# Fitting a minibinder to a Panacea domain

A valine set among tyrosines on a short helix is the landmark of this binding site. It belongs to our target, an antitoxin SocA-like Panacea domain-containing protein. Facing it is a three-helix minibinder of 63 residues.

Target sequence: MYDALTVARYIIDRSFRKKDPVSNLRLQKLLYFVQLESYRENNNPMFSDDIVAWQFGPVVPDVYYEYNVYAGTPILLEYKDLSVIEDSDKRIIDRVIDTMKDIPIWKLVDLTHKSGGPWDQVVKTDGYRSSIPKKMIEKEAIISK

Starting binder: MQTPEEFFEEAVEHARRTLDRMSPEEREVVLRGARRNREKYGANPEGPPFVMQGSIVLEAARR

Co-folded model of the target and the binder:
């Protein structure tokens, strides 16, 4: 189990090397779906950081703050030391990126706003900027297999 | 719950620290992107944190 910044660096590096760099908003959606896929595949989260329900969907705040300087532009960064991520975990991340690469960003946001889903439940009960419990994400991963 | 002003100040401080670590050339690229983000509505993600990204970065640069 990694910190979210490690996973984010992998997503950024791979996306840039594939000539399809991501913006901060897309990065946040990919992190959420990576977490779901990790629960599906491994019965465990990919990263330990909390996912928080912001207005435009689930966000990992530490990752948002790290990359907010790029202000919605694609993040053109490469990273070293990505070997800390196990190859099986890289395959999970790669599958999520590739599956979602052609989905428009507003559709990704809509997918995270799914009625009755983790974001929707937390926003309606606790309001924006509330943490989404890991158990809700785990349950959603099972339901949406 | 964090107010919008508290969020803005925290986000500006994070951006300022990142800008301070950048070379002048890197900073210019980032600032150009921030200006475009602030000026281009509808082509960028919407919502307070993602709509305000350009303004956050430009304010960080002014300080």
């Amino acid at each position: 189990m990694y910190d979210a910044l490690t996973v984010a660096r992998y997503i950024i590096d791979r996306s840039f090397r594939k000539k399809d760099p991501v913006s901060n908003l897309r990065l946040q959606k990919l992190l959420y779906f990576v977490q779901l896929e990790s629960y599906r595949e491994n019965n465990n989260p990919m990263f330990s950081d909390d996912i928080v329900a912001w207005q435009f969907g689930p966000v990992v705040p530490d990752v948002y703050y790290e990359y907010n300087v790029y202000a919605g532009t694609p993040i053109l960064l490469e990273y070293k030391d990505l070997s800390v991520i196990e190859d099986s975990d890289k395959r999970i991340i790669d599958r999520v990126i590739d599956t979602m690469k052609d989905i428009p960003i507003w559709k990704l946001v809509d997918l995270t706003h799914k009625s009755g889903g983790p974001w929707d439940q937390v926003v309606k009960t606790d309001g924006y900027r509330s943490s989404i419990p890991k158990k809700m994400i785990e349950k959603e991963a099972i339901i949406s297999k | 719950m964090q107010t919008p002003e508290e969020f803005f100040e925290e986000a500006v401080e994070h951006a300022r620290r990142t800008l301070d670590r950048m070379s002048p050339e890197e900073r210019e690229v980032v600032l150009r992107g921030a200006r475009r983000n602030r000026e281009k509505y509808g082509a960028n993600p919407e919502g307070p944190p993602f709509v305000m990204q350009g303004s956050i970065v430009l304010e960080a640069a002014r300080r």

Every structure and outcome here is a computed prediction, not a laboratory measurement. Each design is compared with the parent, the best binder so far, and its mutations carry forward only if it becomes the new parent. Mutations are always in the binder.

## Along the target helix and its neighbouring loops

Problem: Does p.Gly47Ala damage the interface?

Solution: No, binding is predicted to hold. This binder loop glycine only grazes target Phe56, and alanine finds no lasting partner. A salt bridge appears elsewhere, between binder Arg21 and target Glu66, without evident benefit.

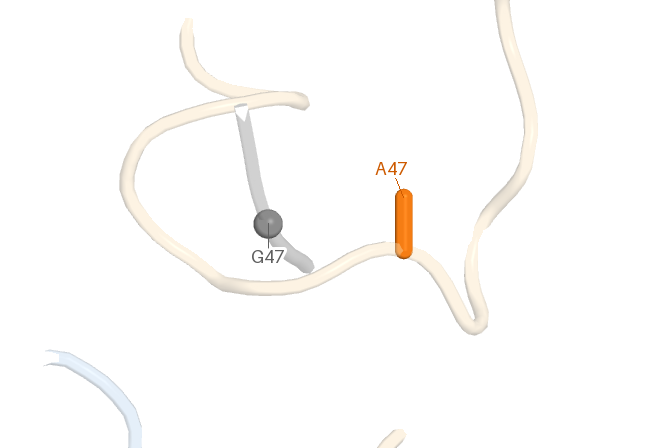
The p.Gly47Ala site, with the parent overlaid on the new pose and no target residue near enough to draw; close-ups show old side chains gray, new ones orange and target residues blue. Each close-up shows one of several predicted models, with close polar atoms joined by dashes; some don't hold up in repeat predictions, and the text doesn't count them.

Problem: Is p.Thr18Lys tolerated without loss of affinity?

Solution: Yes, and predicted affinity even improves. In the binder's first helix, threonine rests against target Val69. Lysine keeps that contact and reaches target Glu66 to form a salt bridge, a plausible source of the gain in this parent. This design becomes the parent.

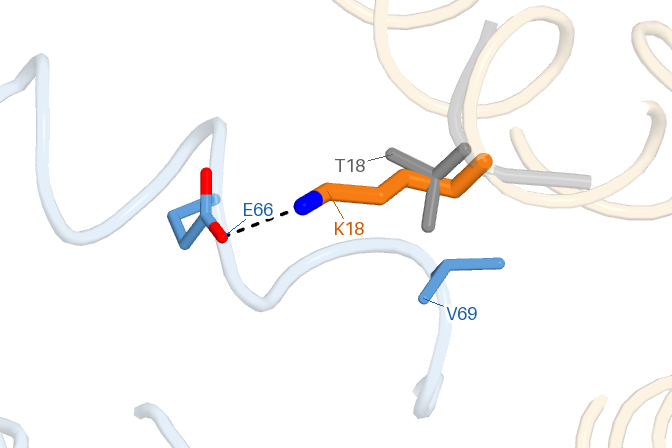
The p.Thr18Lys site with target Glu66 and Val69.

Problem: Would p.Phe50Leu make the complex more or less stable?

Solution: About equally stable, in the prediction. From the third helix, leucine retains phenylalanine's contacts with target Leu25, Phe56, Val59 and Tyr64, giving up polar Asn24 and Gln28. Covering the hydrophobic patch seems to be enough.

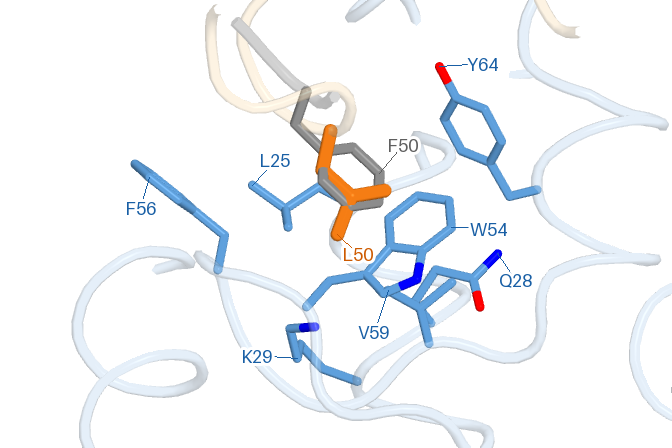
The p.Phe50Leu site with target residues including Leu25, Phe56, Val59 and Tyr64.

Problem: Does p.Glu10Tyr favour or disfavour binding?

Solution: It is predicted to do neither. Both side chains lie against target Tyr65, and an aromatic ring apparently offers no advantage over glutamate at this first-helix position.

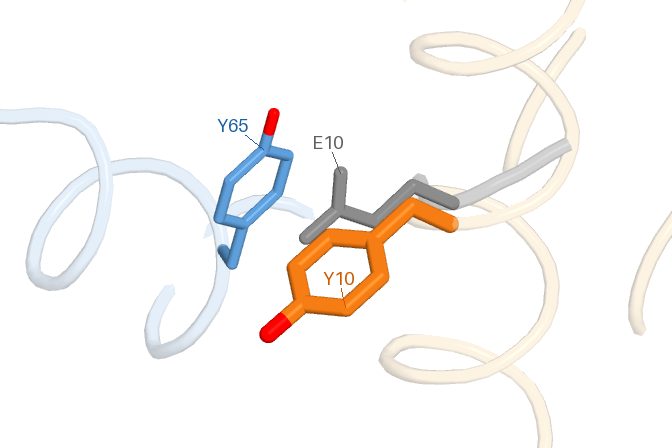
The p.Glu10Tyr site with target Tyr65.

Problem: Does the p.Gly33Glu variant bind more tightly than the parent?

Solution: No, it is expected to bind far less tightly. Glycine in the second helix just brushes target Thr73, whereas glutamate presses against it. There may be too little room for a charged side chain beside this target loop.

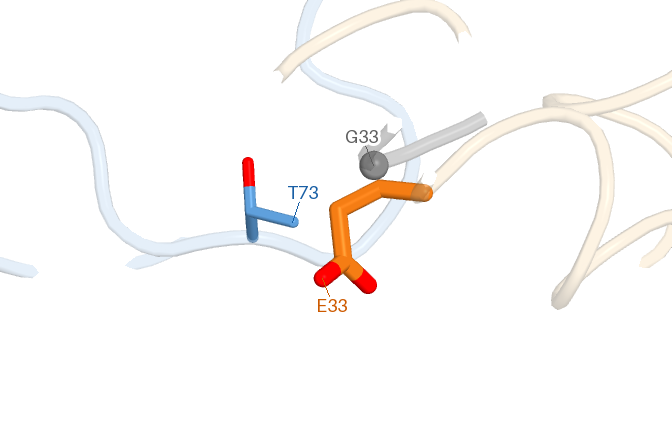
The p.Gly33Glu site with target Thr73.

Problem: What's the binding verdict on p.Phe7Tyr?

Solution: Unfavourable, with much weaker predicted binding. Binder Phe7 nestles among target Trp54, Tyr64, Tyr65 and Arg129. The variant cannot be placed reliably, so we can only infer that this niche has no space or hydrogen-bond partner for the added hydroxyl.

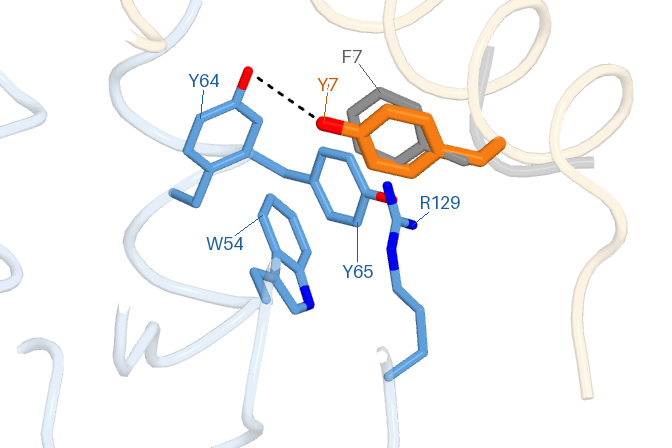
The p.Phe7Tyr site with target Trp54, Tyr64, Tyr65 and Arg129.

Problem: Does p.Arg36Glu harm the interface?

Solution: No, modelled binding holds. Neither side chain keeps hold of the target, which may be why reversing the charge matters little. Binder Met22 picks up target Tyr70, but the parent stays.

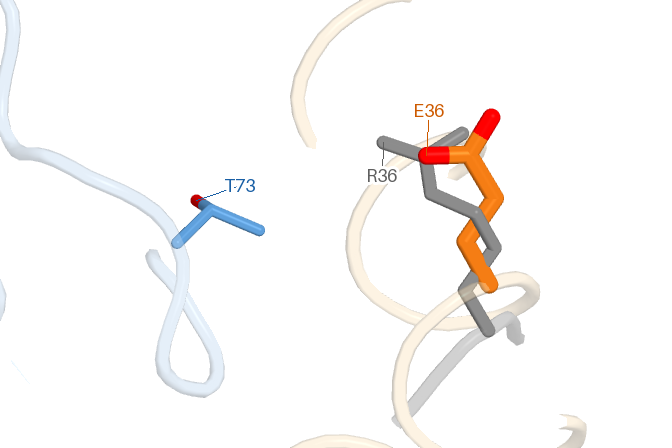
The p.Arg36Glu site with target Thr73.

Problem: Are p.Ala15Gly and p.Gly54Ala tolerated together?

Solution: No, predicted affinity falls sharply. In the parent, Ala15 skims target Asn68 and Val69, while Gly54 skims target Ala71. The variant has no dependable pose. Glycine might loosen the first helix, or alanine might crowd the target loop, but the pair cannot tell us which.

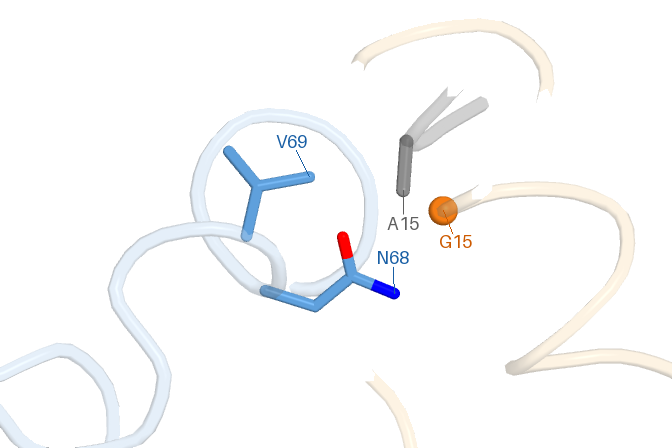
The p.Ala15Gly site with target Asn68 and Val69.

Problem: With p.Lys18Tyr, would the complex be more or less stable?

Solution: Far less stable, by prediction. Lysine touches target Val69 and pairs with target Glu66, while the tyrosine variant's placement is uncertain. The charge is gone, and a bulky, rigid ring may also fit poorly here.

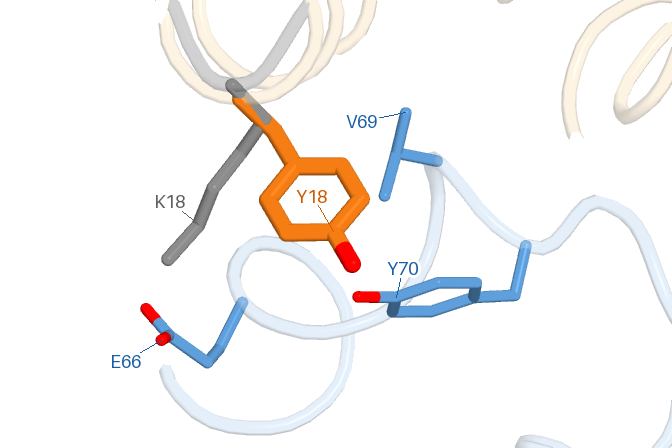
The p.Lys18Tyr variant overlaid on the parent's pose, with target Glu66, Val69 and Tyr70.

## The hydrophobic patch and the loop at target Gly72

Problem: Does p.Phe50Ala help or hinder binding?

Solution: It greatly hinders predicted binding. Phenylalanine's contacts around target Leu25, Phe56 and Tyr64 give way to faint ones with target Ala71 and Gly72. The pose shifts: binder Pro49 leaves target Trp54 and Tyr64, and new contacts from binder Pro45 and Glu46 do not compensate. Since leucine is tolerated, hydrophobic bulk probably matters.

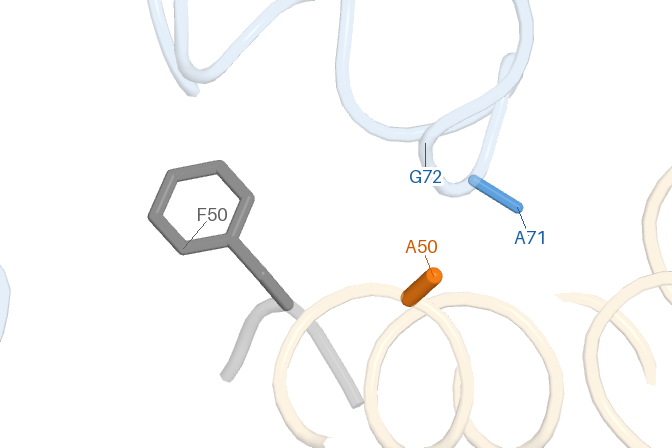
The p.Phe50Ala site with target Ala71 and Gly72, the parent overlaid on the new pose.

Problem: Does a design with p.Asn37Glu and p.Pro49Phe bind more tightly than the parent?

Solution: Yes, predicted binding is tighter. Binder position 37 trades packing and a hydrogen bond to the backbone of target Ala71 for contact with target Gly72. Position 49 leaves target Trp54 and Tyr64 for an aromatic partner, target Phe56.

Nearby, binder Phe50 exchanges target Asn24, Val59 and Tyr64 for Trp106. Binder Gln53 hydrogen-bonds to target Tyr64, and binder Met22 meets target Tyr70. Neither mutation can take sole credit, and both enter the new parent.

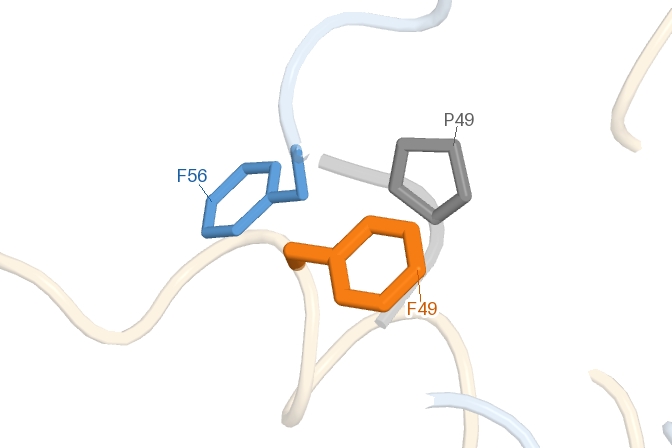
The p.Pro49Phe site with target Phe56, the parent overlaid on the new pose.

## Across the binder's three helices

Problem: What's the verdict on p.Lys18His with p.Glu37His?

Solution: Unfavourable, as computed binding is far weaker. Binder His18 still touches target Glu66 and Val69, but a hydrogen bond to the Glu66 backbone replaces the salt bridge. Binder His37 lies against target Ala71 and Gly72. Either ring, or both, could be responsible.

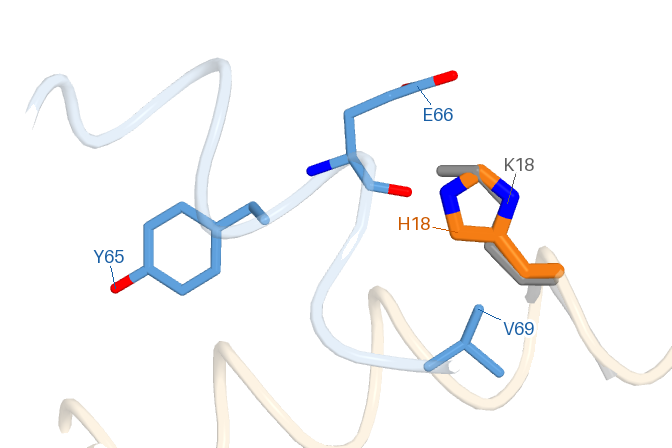
The p.Lys18His site with target Tyr65, Glu66 and Val69.

Problem: Does p.Gln2Met damage the interface?

Solution: Yes, predicted binding suffers. Near the binder's amino terminus, glutamine lightly touches target Tyr65 and Arg129, while methionine settles against that arginine. These contacts do not explain the loss.

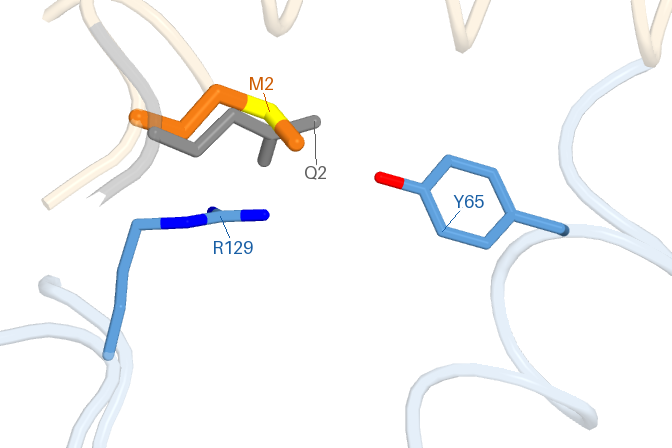
The p.Gln2Met site with target Tyr65 and Arg129.

Problem: Is p.Lys18Ser tolerated without loss of affinity?

Solution: Yes, predicted affinity is about unchanged. Serine keeps target Val69 but loses the salt bridge to target Glu66. Meanwhile, binder Ala15 leaves target Val69 and binder Phe50 gains target Gly72. The bridge therefore looks dispensable in this parent, and ring shape may better explain tyrosine's earlier result. Lysine stays.

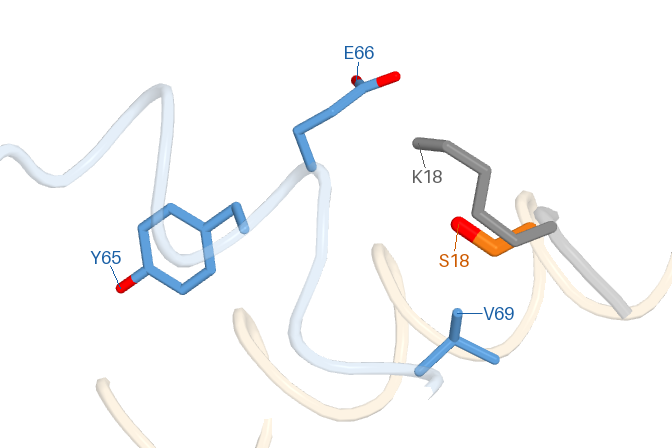
The p.Lys18Ser site with target Tyr65, Glu66 and Val69.

Problem: Would p.Phe49Leu leave the complex more or less stable?

Solution: Less stable, as modelled. Leucine loses target Phe56 and only grazes target Arg129. Binder Phe50 swaps target Trp106 for Tyr64, and binder Met22 releases target Tyr70. The ring at position 49 seems to support the parent's arrangement.

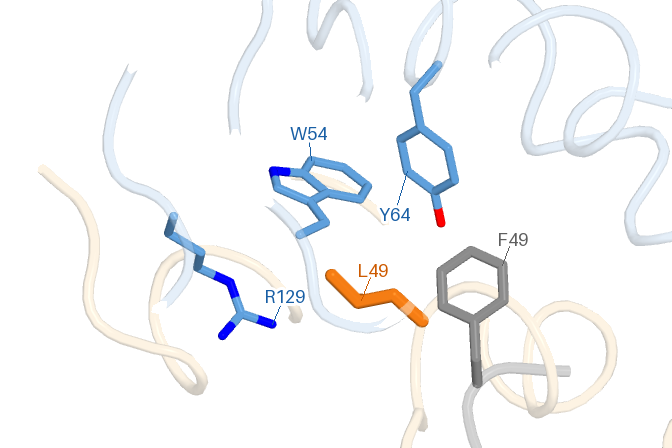
The p.Phe49Leu site with target Trp54, Tyr64 and Arg129, the parent overlaid on the new pose.

Problem: Does p.Glu37Phe favour or disfavour binding?

Solution: It strongly disfavours predicted binding. Phenylalanine keeps target Gly72 and adds target Thr73, but binder Gln53 loses its hydrogen bond to target Tyr64. A large ring against this loop may disturb the neighbouring fit.

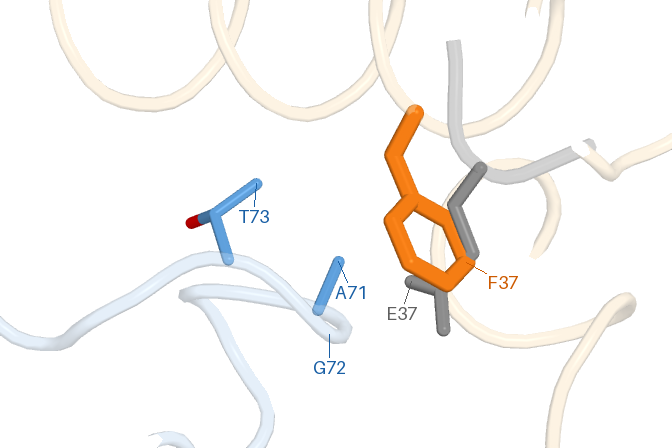
The p.Glu37Phe site with target Ala71, Gly72 and Thr73.

Problem: Does the p.Arg32Ala variant bind more tightly than the parent?

Solution: Yes, it is predicted to. Neither residue at this second-helix position makes lasting contact with the target. Binder Phe50 shifts from target Leu25 to Gly72, but the contacts offer no clear reason for the gain. This design becomes the parent.

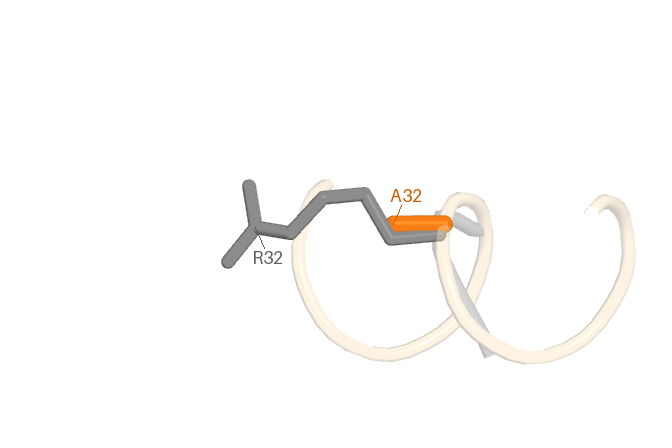
The p.Arg32Ala site, with no target residue near enough to draw.

## Beside target Val69 and Tyr65

Problem: What's the binding verdict on p.Ala15Leu?

Solution: Unfavourable, with far weaker binding expected. Both residues touch target Val69, but leucine seems to wedge the helices apart. Binder Glu10 and Leu19 lose their packing against target Tyr65 and Val69, respectively, and binder Ala11 loses its backbone hydrogen bond to target Asn68. A new hydrogen bond from binder Lys18 to the target Glu66 backbone does not make up for this.

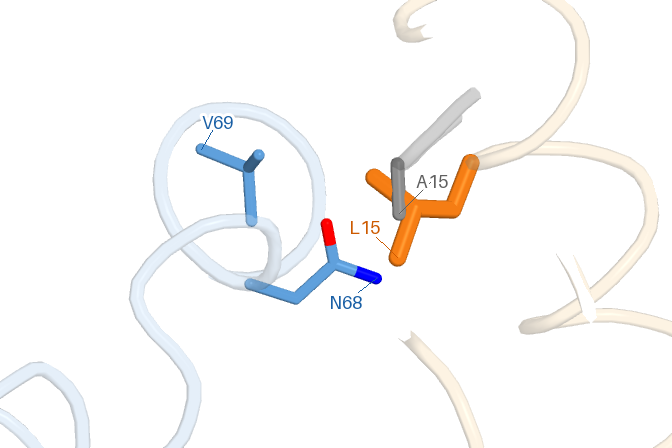
The p.Ala15Leu site with target Asn68 and Val69.

Problem: Does p.Glu10Ala harm the interface?

Solution: Yes, modelled binding suffers. Alanine still touches target Tyr65 but cannot make glutamate's hydrogen bond to it, and a new contact between binder Glu46 and target Trp106 does not compensate. Since an earlier parent tolerates tyrosine, reach or polarity may matter more than charge.

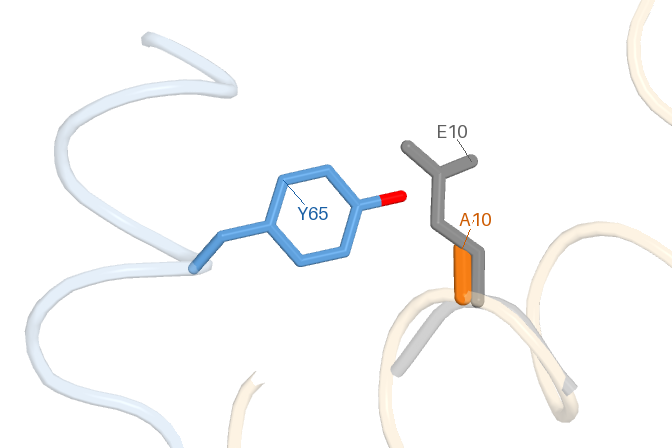
The p.Glu10Ala site with target Tyr65.

## The whole interface

The best design combines p.Thr18Lys, p.Arg32Ala, p.Asn37Glu and p.Pro49Phe. It is predicted to bind far better than the starting binder, and its interface is modelled with confidence.

Final binder: MQTPEEFFEEAVEHARRKLDRMSPEEREVVLAGARREREKYGANPEGPFFVMQGSIVLEAARR

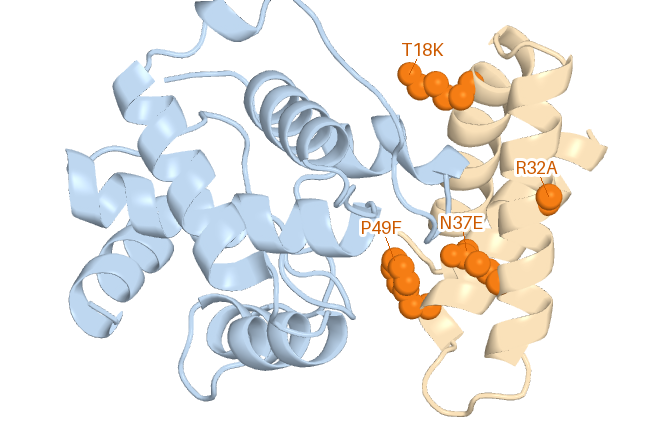
The final complex, with the target pale blue, the binder pale orange and side chains that differ from the start as orange spheres.

Along the target helix, the predictions favour a close fit. Binder Phe7 occupies the aromatic niche at target Trp54, Tyr64 and Tyr65, and position 10 suits a longer side chain able to hydrogen-bond. Binder Ala15 stays small, surrounding target Val69 together with binder Leu19, Met22, Val30 and Val57. Lysine at position 18 pairs with target Glu66, although serine does about as well.

On the binder's third helix, the predictions favour an aromatic ring at 49 against target Phe56 and hydrophobic bulk at 50, which ends up beside target Trp106. Binder Gln53 and Glu37 add hydrogen bonds to target Tyr64 and the target Gly72 backbone, respectively. Alanine is preferred to arginine at binder position 32, for unclear reasons.

The predictions argue against adding bulk where the binder already runs close to the target: tyrosine at 7, leucine at 15, glutamate at 33, or aromatic rings at 18 and 37. They also disfavour methionine at 2 and cutting positions 10 or 50 back to alanine.